The target is a bacterial cupin domain-containing protein.

Target sequence: MTYTPHEGPPETELQQTETGKRAAGPGWFVVNAREAPWERLEGGGQATLLEPKQHRFEQLGVNVHVLSPGEPSTKYHGESAQEGFLVISGECTLLVEGAERTLRAWDFFHCPAWTHHAIVGAGDGPCAIVMIGHRPDEEIDYPADPAAASYGAAADPPTNSGREAYADWPESAEVAYQEGWLPQVNRG

Starting binder sequence: MSRLLDLLSDAQLDAAFRRAGGPGPHRVDAFVLEVRRAIAEADPDADVEEVTREDMRELIRNPERR

This is the structural model for those sequences.
Amino acid sequence: MTYTPHEGPPETELQQTETGKRAAGPGWFVVNAREAPWERLEGGGQATLLEPKQHRFEQLGVNVHVLSPGEPSTKYHGESAQEGFLVISGECTLLVEGAERTLRAWDFFHCPAWTHHAIVGAGDGPCAIVMIGHRPDEEIDYPADPAAASYGAAADPPTNSGREAYADWPESAEVAYQEGWLPQVNRG
Amino acid sequence: MSRLLDLLSDAQLDAAFRRAGGPGPHRVDAFVLEVRRAIAEADPDADVEEVTREDMRELIRNPERR
Repeated sequence: MTYTPHEGPPETELQQTETGKRAAGPGWFVVNAREAPWERLEGGGQATLLEPKQHRFEQLGVNVHVLSPGEPSTKYHGESAQEGFLVISGECTLLVEGAERTLRAWDFFHCPAWTHHAIVGAGDGPCAIVMIGHRPDEEIDYPADPAAASYGAAADPPTNSGREAYADWPESAEVAYQEGWLPQVNRG
Repeated sequence: MSRLLDLLSDAQLDAAFRRAGGPGPHRVDAFVLEVRRAIAEADPDADVEEVTREDMRELIRNPERR
């Protein structure tokens, strides 16, 4: 009988900051998204800051994004890595390879490498989405797209440079969670 | 703007930007950290604290600078 054990990482403690609880080291942790810091971009919604600043997640990027109607989370793009998107609440518009789809809670978008897309909040209130990306993600493309451009969410001219693609977007700021972004938890 | 940025190519700056924010918009704090890491790899003796948030804002607002 042969068993080869693998050592697991230690727990990383959360540090309370002005905007929320954030891990600072390379280990496992649990944080409630309502207690994590968030990054807010005027006109582009907000997303959790789950990763320690000095220790990016190595294989999967994961964040919760909240978009008000009309807010794009990114410029229209495709990248060399697979992504996945699960809508938790509310409604958004998916712009994907020339098509448009309305997504609602529990819709899942599978996004293979080089699928060009952008997600824009829709409906009457906030849309909460879990966004997942594979790492490494070595290459990216920001093509033109008229539908995305109508939301300010397309590079012009098209580019492979994120600095060029986002030069016209404002700087984001770290903020605390604000009630109303995520659906209420039923404690029944 | 810090002369230390001359150690990095435009491709390296774009890679740092992507590491800081993935496909998404600029995150100035994360971008400064990624640029400092890239500089330290190129020159371990560099005083990377000379690279500032304002340098990152300039690189984003004027991506043709090089």

Every structure here is computed, and every statement about binding comes from a prediction for the interface, not from a measurement.

Trial 1 makes the substitution D10N in helix 2 of the binder, where the aspartate forms a salt bridge with target R163. The calculation shows no real preference between this variant and the baseline (the best design so far, here the starting one), which is kept. N10 still hydrogen bonds to R163, suggesting that a neutral polar group can stand in for the charge at this position.

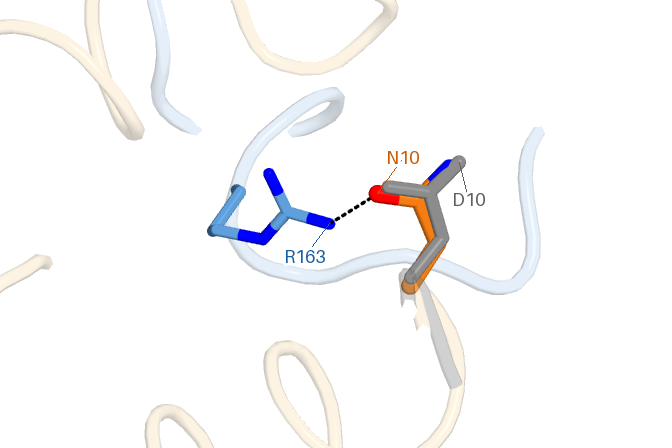
D10N beside target R163, with the old side chain in gray, the new one in orange and target residues in blue. Throughout, dashed lines are the polar contacts of just the one model drawn; the discussion ignores those that don't recur across predictions.

Trial 2 tests P23L in the binder loop following helix 2. The proline rests against target H77 and E79, and its backbone hydrogen bonds to target Y142 and Y166. The variant underperforms in silico. L23 lies against target M131 instead, and binder H26 loses its hydrogen bond to the backbone of target W169. The proline ring probably holds the loop in a shape that a more flexible residue does not maintain.

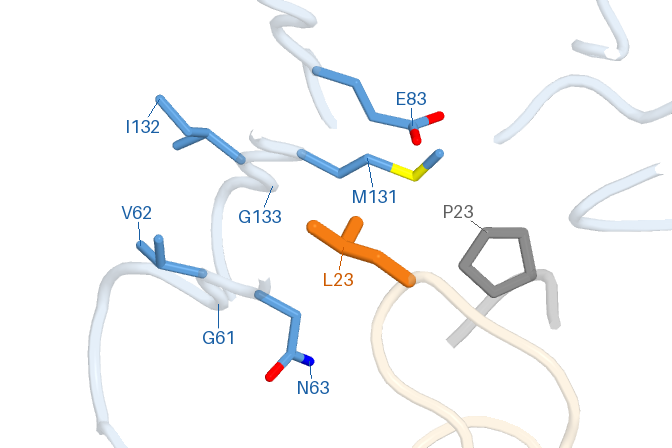
P23L with target residues including N63, E83 and M131, the old binder superposed on the new pose.

In trial 3, L13D replaces a leucine of binder helix 2 that lies against target R163. This is predicted to destabilize the complex severely. The variant cannot be placed on the target with confidence, so no new contacts can be assigned. Although aspartate could in principle pair with arginine, the position seems to need a nonpolar side chain, perhaps to support the binder's own fold as well.

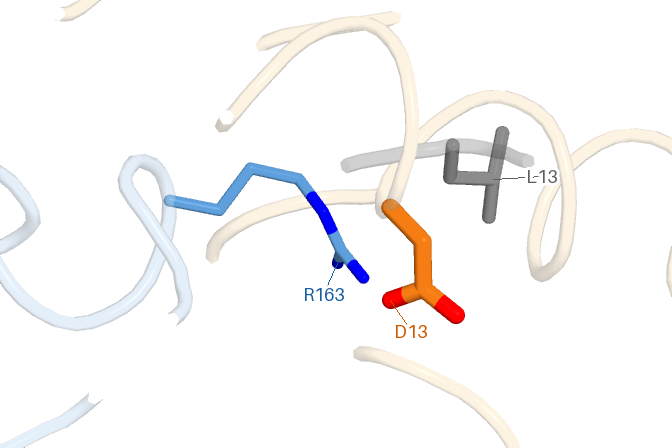
L13D near target R163, with the variant superposed on the baseline pose.

Trial 4 introduces G22Y at a binder loop glycine that only grazes target D137 and Y142. The calculation disfavors the substitution. The tyrosine makes just marginal contact with target R56, N63 and R135, while the neighboring binder P23 loses its contact with target E79 and its hydrogen bond to target Y142. The loop may rely on glycine's small size or backbone freedom.

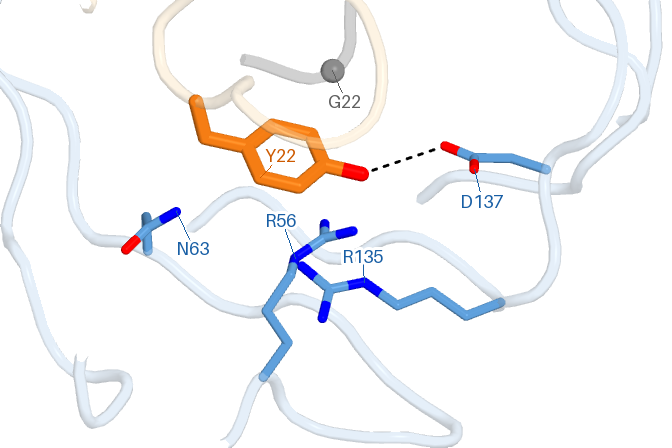
G22Y with target R56, N63, R135 and D137, the old binder superposed on the new pose.

Trial 5 makes H26M in the same binder loop. The histidine contacts target Y166 and W169 and hydrogen bonds to their backbone. The variant outperforms the baseline in silico and replaces it, so later trials carry M26. The new residue hydrogen bonds through its backbone to target S172, and binder I60 comes to rest against target R163, although binder V28 and L59 lose interactions with target E171 and R163, respectively. A flexible, nonpolar side chain may let the loop settle more comfortably, but the contacts do not single out a cause.

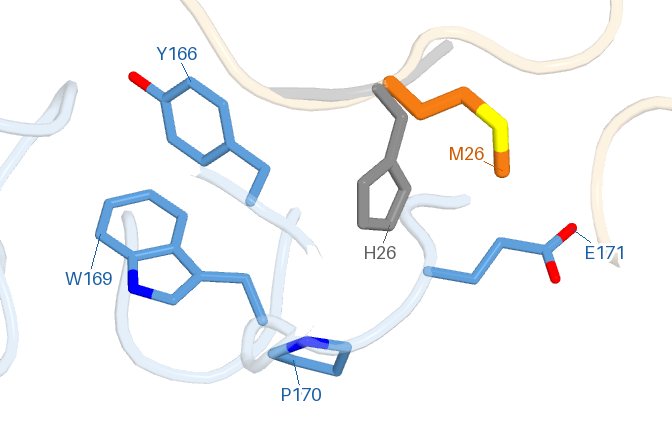
H26M with target Y166, W169, P170 and E171.

Trial 6 tests F17W in binder helix 2, where the phenylalanine sits against target G162, R163 and Y166. The substitution is predicted to destabilize the complex. Tryptophan touches the same residues, but binder I60 parts from R163. Binder E34 gains a salt bridge with target R56, while binder R37 comes close to that same positive charge. The larger ring probably fits only by nudging the rest of the binder.

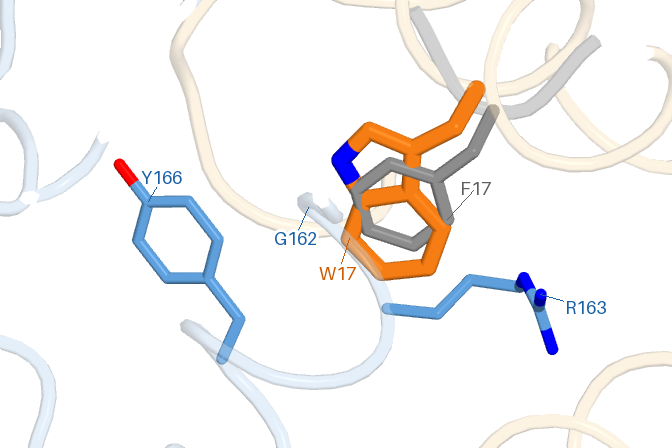
F17W with target G162, R163 and Y166.

Binder V28, in helix 3, now only brushes target E171, and trial 7 changes it with V28L. Predicted stability is essentially unchanged, and the baseline stays. Leucine makes only glancing contact with target E39 and E171, so the added carbon appears to find little to interact with.

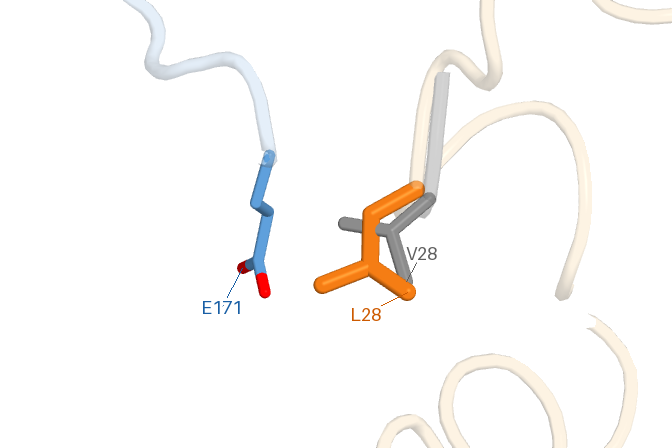
V28L beside target E171.

Trial 8 makes F17Y, adding a hydroxyl to the binder ring that lies against target G162, R163 and Y166. The calculation strongly disfavors it. Tyrosine keeps those neighbors, and binder I60 again loses touch with R163, which hardly explains so large an effect. One possibility is that the hydroxyl is buried without a hydrogen-bonding partner in a site with little spare room.

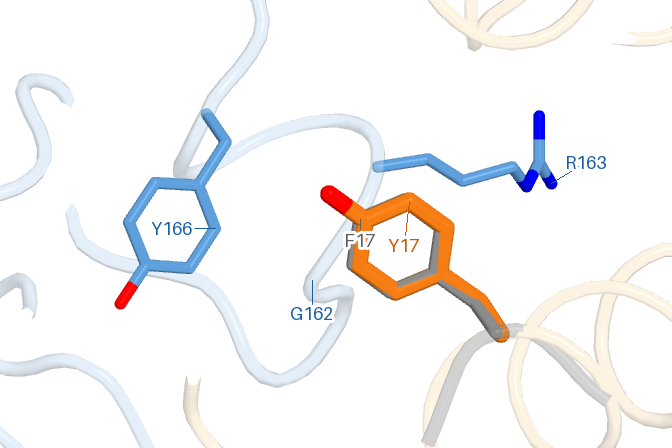
F17Y with target G162, R163 and Y166.

In trial 9, P25M replaces a binder loop proline nestled against target L41, Y166 and W169. This variant underperforms the baseline in silico. Methionine reaches toward target E39, R40 and L41, leaving both aromatic rings behind, and binder P23 loses its hydrogen bond to target Y142. Binder R18 gains salt bridges with target E79 and D137, but these apparently do not make up for losing the close fit of proline against aromatic rings.

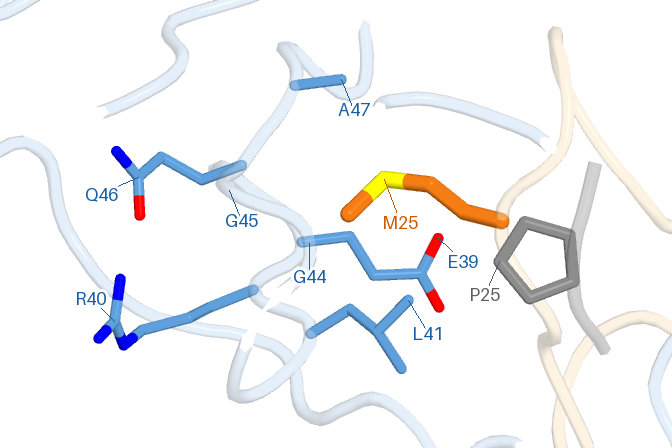
P25M with target E39, R40, L41 and G44 through A47.

Trial 10 tests F17S, removing the binder ring that contacts target G162, R163 and Y166. A large destabilization is predicted. Serine scarcely reaches G162 and R163, the salt bridge from binder D10 to R163 disappears, and binder M26 loses its hydrogen bond to target S172. Taken with the tryptophan and tyrosine variants, this suggests a site that needs a nonpolar group very close to phenylalanine in size and shape.

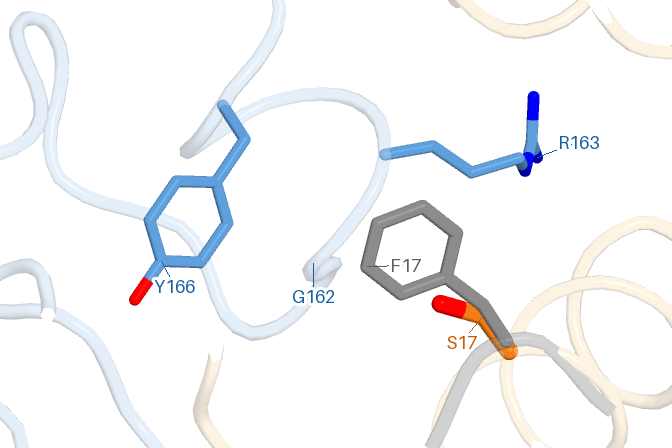
F17S with target G162, R163 and Y166.

Trial 11 introduces D14Q in binder helix 2. The aspartate touches and hydrogen bonds to target S161 and forms a salt bridge with target R163. The variant underperforms by a wide margin in silico. Glutamine keeps only a simple contact with S161, and binder D10, L13 and I60 all lose their interactions with R163. The short, charged side chain probably positions the arginine for its other partners, which would explain why removing the charge costs more here than at binder position 10.

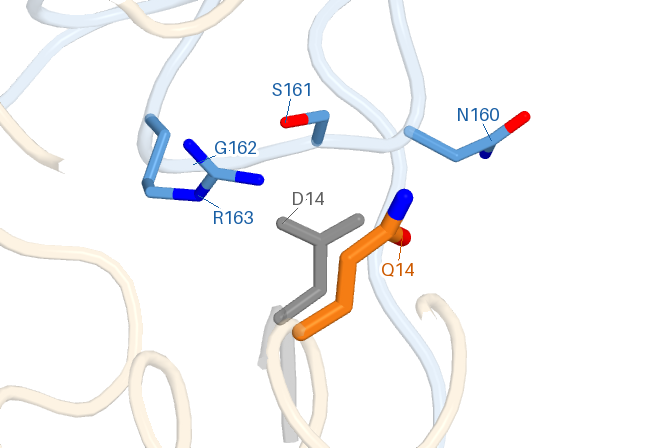
D14Q with target N160, S161, G162 and R163.

Trial 12 makes P23E in the binder loop, where the baseline's proline touches target H77 and hydrogen bonds through its backbone to target Y142 and Y166. The substitution is heavily disfavored by the calculation. The glutamate ends up close to target E79 and E83. Repulsion between these acids likely adds to the loss of loop rigidity, consistent with a larger penalty than for leucine.

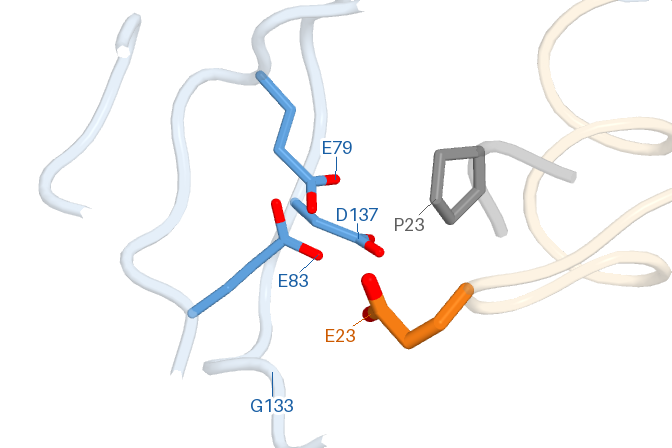
P23E with target E79, E83, G133 and D137, the old binder superposed on the new pose.

Trial 13 tests P25T at the binder proline that meets target L41, Y166 and W169. The complex is predicted to be much less stable. Threonine makes no consistent contact with the target, and binder P23 again loses its hydrogen bond to target Y142. Methionine at least retained L41, whereas a short, polar side chain seems unable to engage this hydrophobic patch.

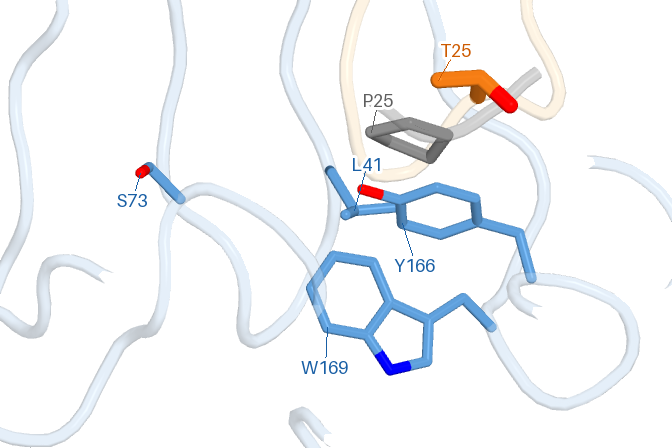
P25T with target L41, S73, Y166 and W169.

In trial 14, L59E changes a leucine of binder helix 4 that is only lightly in contact with target R163. The calculation prefers the baseline. E59 does form a salt bridge with R163, but the backbone of binder P63 loses its hydrogen bond to that arginine. With binder D10 and D14 already pairing with R163, another acid may add little while displacing an existing partner.

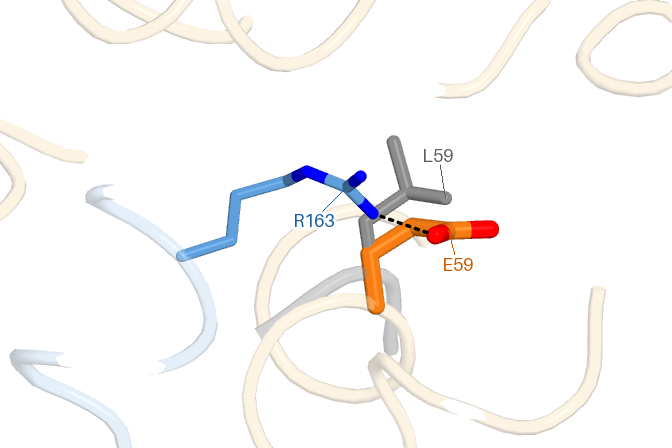
L59E beside target R163.

Trial 15 makes R27L at a binder loop arginine that lies against target E39 and forms a salt bridge with it. The variant underperforms in silico. Leucine touches a broader surface, comprising target E39, L49, S172, A173 and E174, but the salt bridge is gone and binder I60 leaves target R163. A nonpolar side chain is probably a poor match for this partly acidic surface, despite the wider contact.

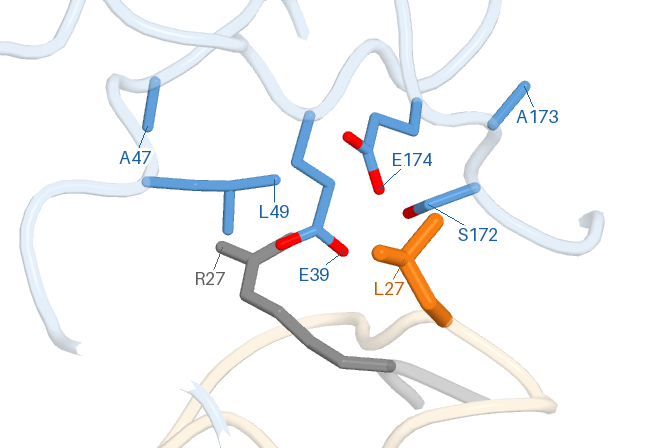
R27L with target E39, A47, L49 and S172 through E174.

Trial 16 introduces R65Q near the binder's C-terminus, where the arginine has no lasting contact with the target. The variant and the baseline perform about equally in silico, and the substitution is not carried forward. Glutamine also stays clear of the target, as expected for a position outside the interface.

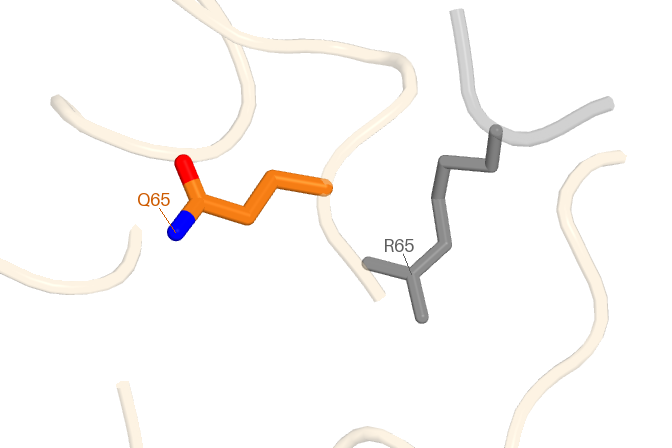
R65Q, with the old binder superposed on the new pose and no target residue near enough to draw.

Trial 17 tests P63A in the binder's C-terminal loop. The proline contacts target R163 and E164, and its backbone hydrogen bonds to R163. The substitution is predicted to destabilize the complex greatly. Alanine still touches both residues but lacks the hydrogen bond, and binder R57 no longer lies against target E171. Proline's constrained backbone probably keeps its carbonyl aimed at R163.

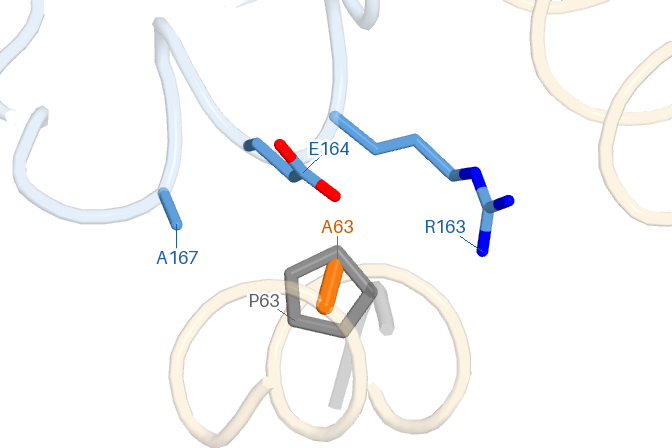
P63A with target R163, E164 and A167.

Trial 18 makes R57F in binder helix 4, where the arginine rests against target E171 and forms a salt bridge with it. The substitution is predicted to stabilize the complex, and the variant becomes the baseline. Phenylalanine lies against target E171 and S172, and the binder settles into a different position. Binder R18 gains salt bridges with target E79 and D137, and the backbone of binder A20 hydrogen bonds to target R56, while binder P23 gives up target H77 and Y142. The benefit may owe as much to this rearrangement as to the ring itself.

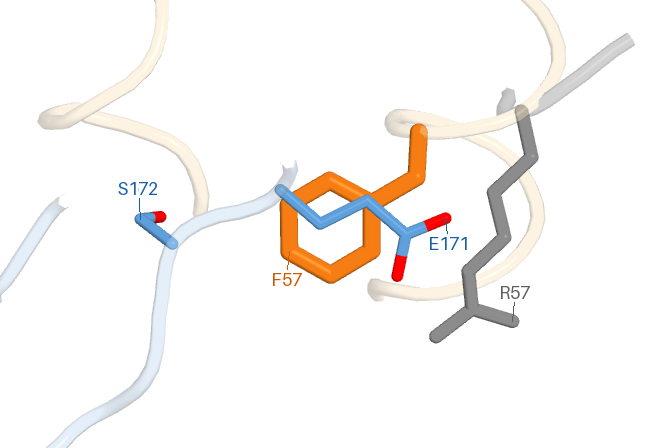
R57F with target E171 and S172.

The best design overall carries H26M and R57F. It outperforms the starting binder by a wide margin in silico, and its interface is predicted with confidence.

Final binder sequence: MSRLLDLLSDAQLDAAFRRAGGPGPMRVDAFVLEVRRAIAEADPDADVEEVTREDMFELIRNPERR

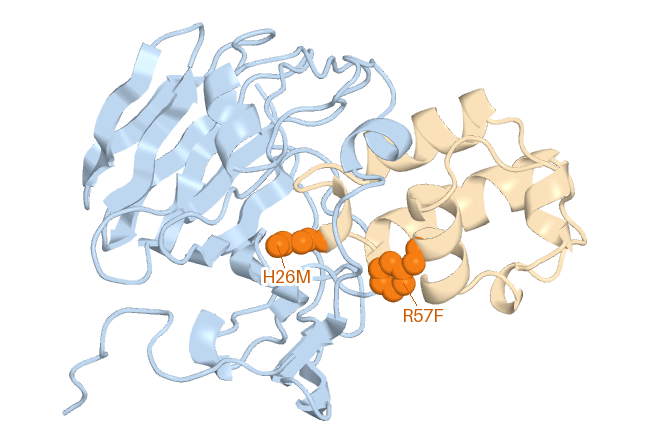
The final complex, with the target in pale blue, the binder in pale orange and the side chains that differ from the start as orange spheres.

The predictions favor a binder built around target R163 and the nearby S161, G162 and Y166. On the binder, this calls for aspartate at position 14, a nonpolar residue such as leucine at 13, phenylalanine at 17 and proline at 63. Position 10 accepts either aspartate or asparagine. A second anchor is binder P25 against target L41, Y166 and W169, in a loop that does best with G22, P23 and R27 retained.

The calculation also favors nonpolar side chains at binder positions 26 and 57. In the final model, M26 lies against target E39, L41, G44 through Q46 and H65, and F57 against target E171 and S172. Binder positions 28 and 65 tolerate the substitutions tried, without predicted gain.

The changes to avoid, according to these predictions, are replacing the interface prolines, altering the ring at binder position 17, removing the aspartate at 14, and placing an acid at 13, 23 or 59. A new salt bridge or a wider contact is not enough to predict tighter binding, particularly when existing interactions with target R163 are lost in exchange.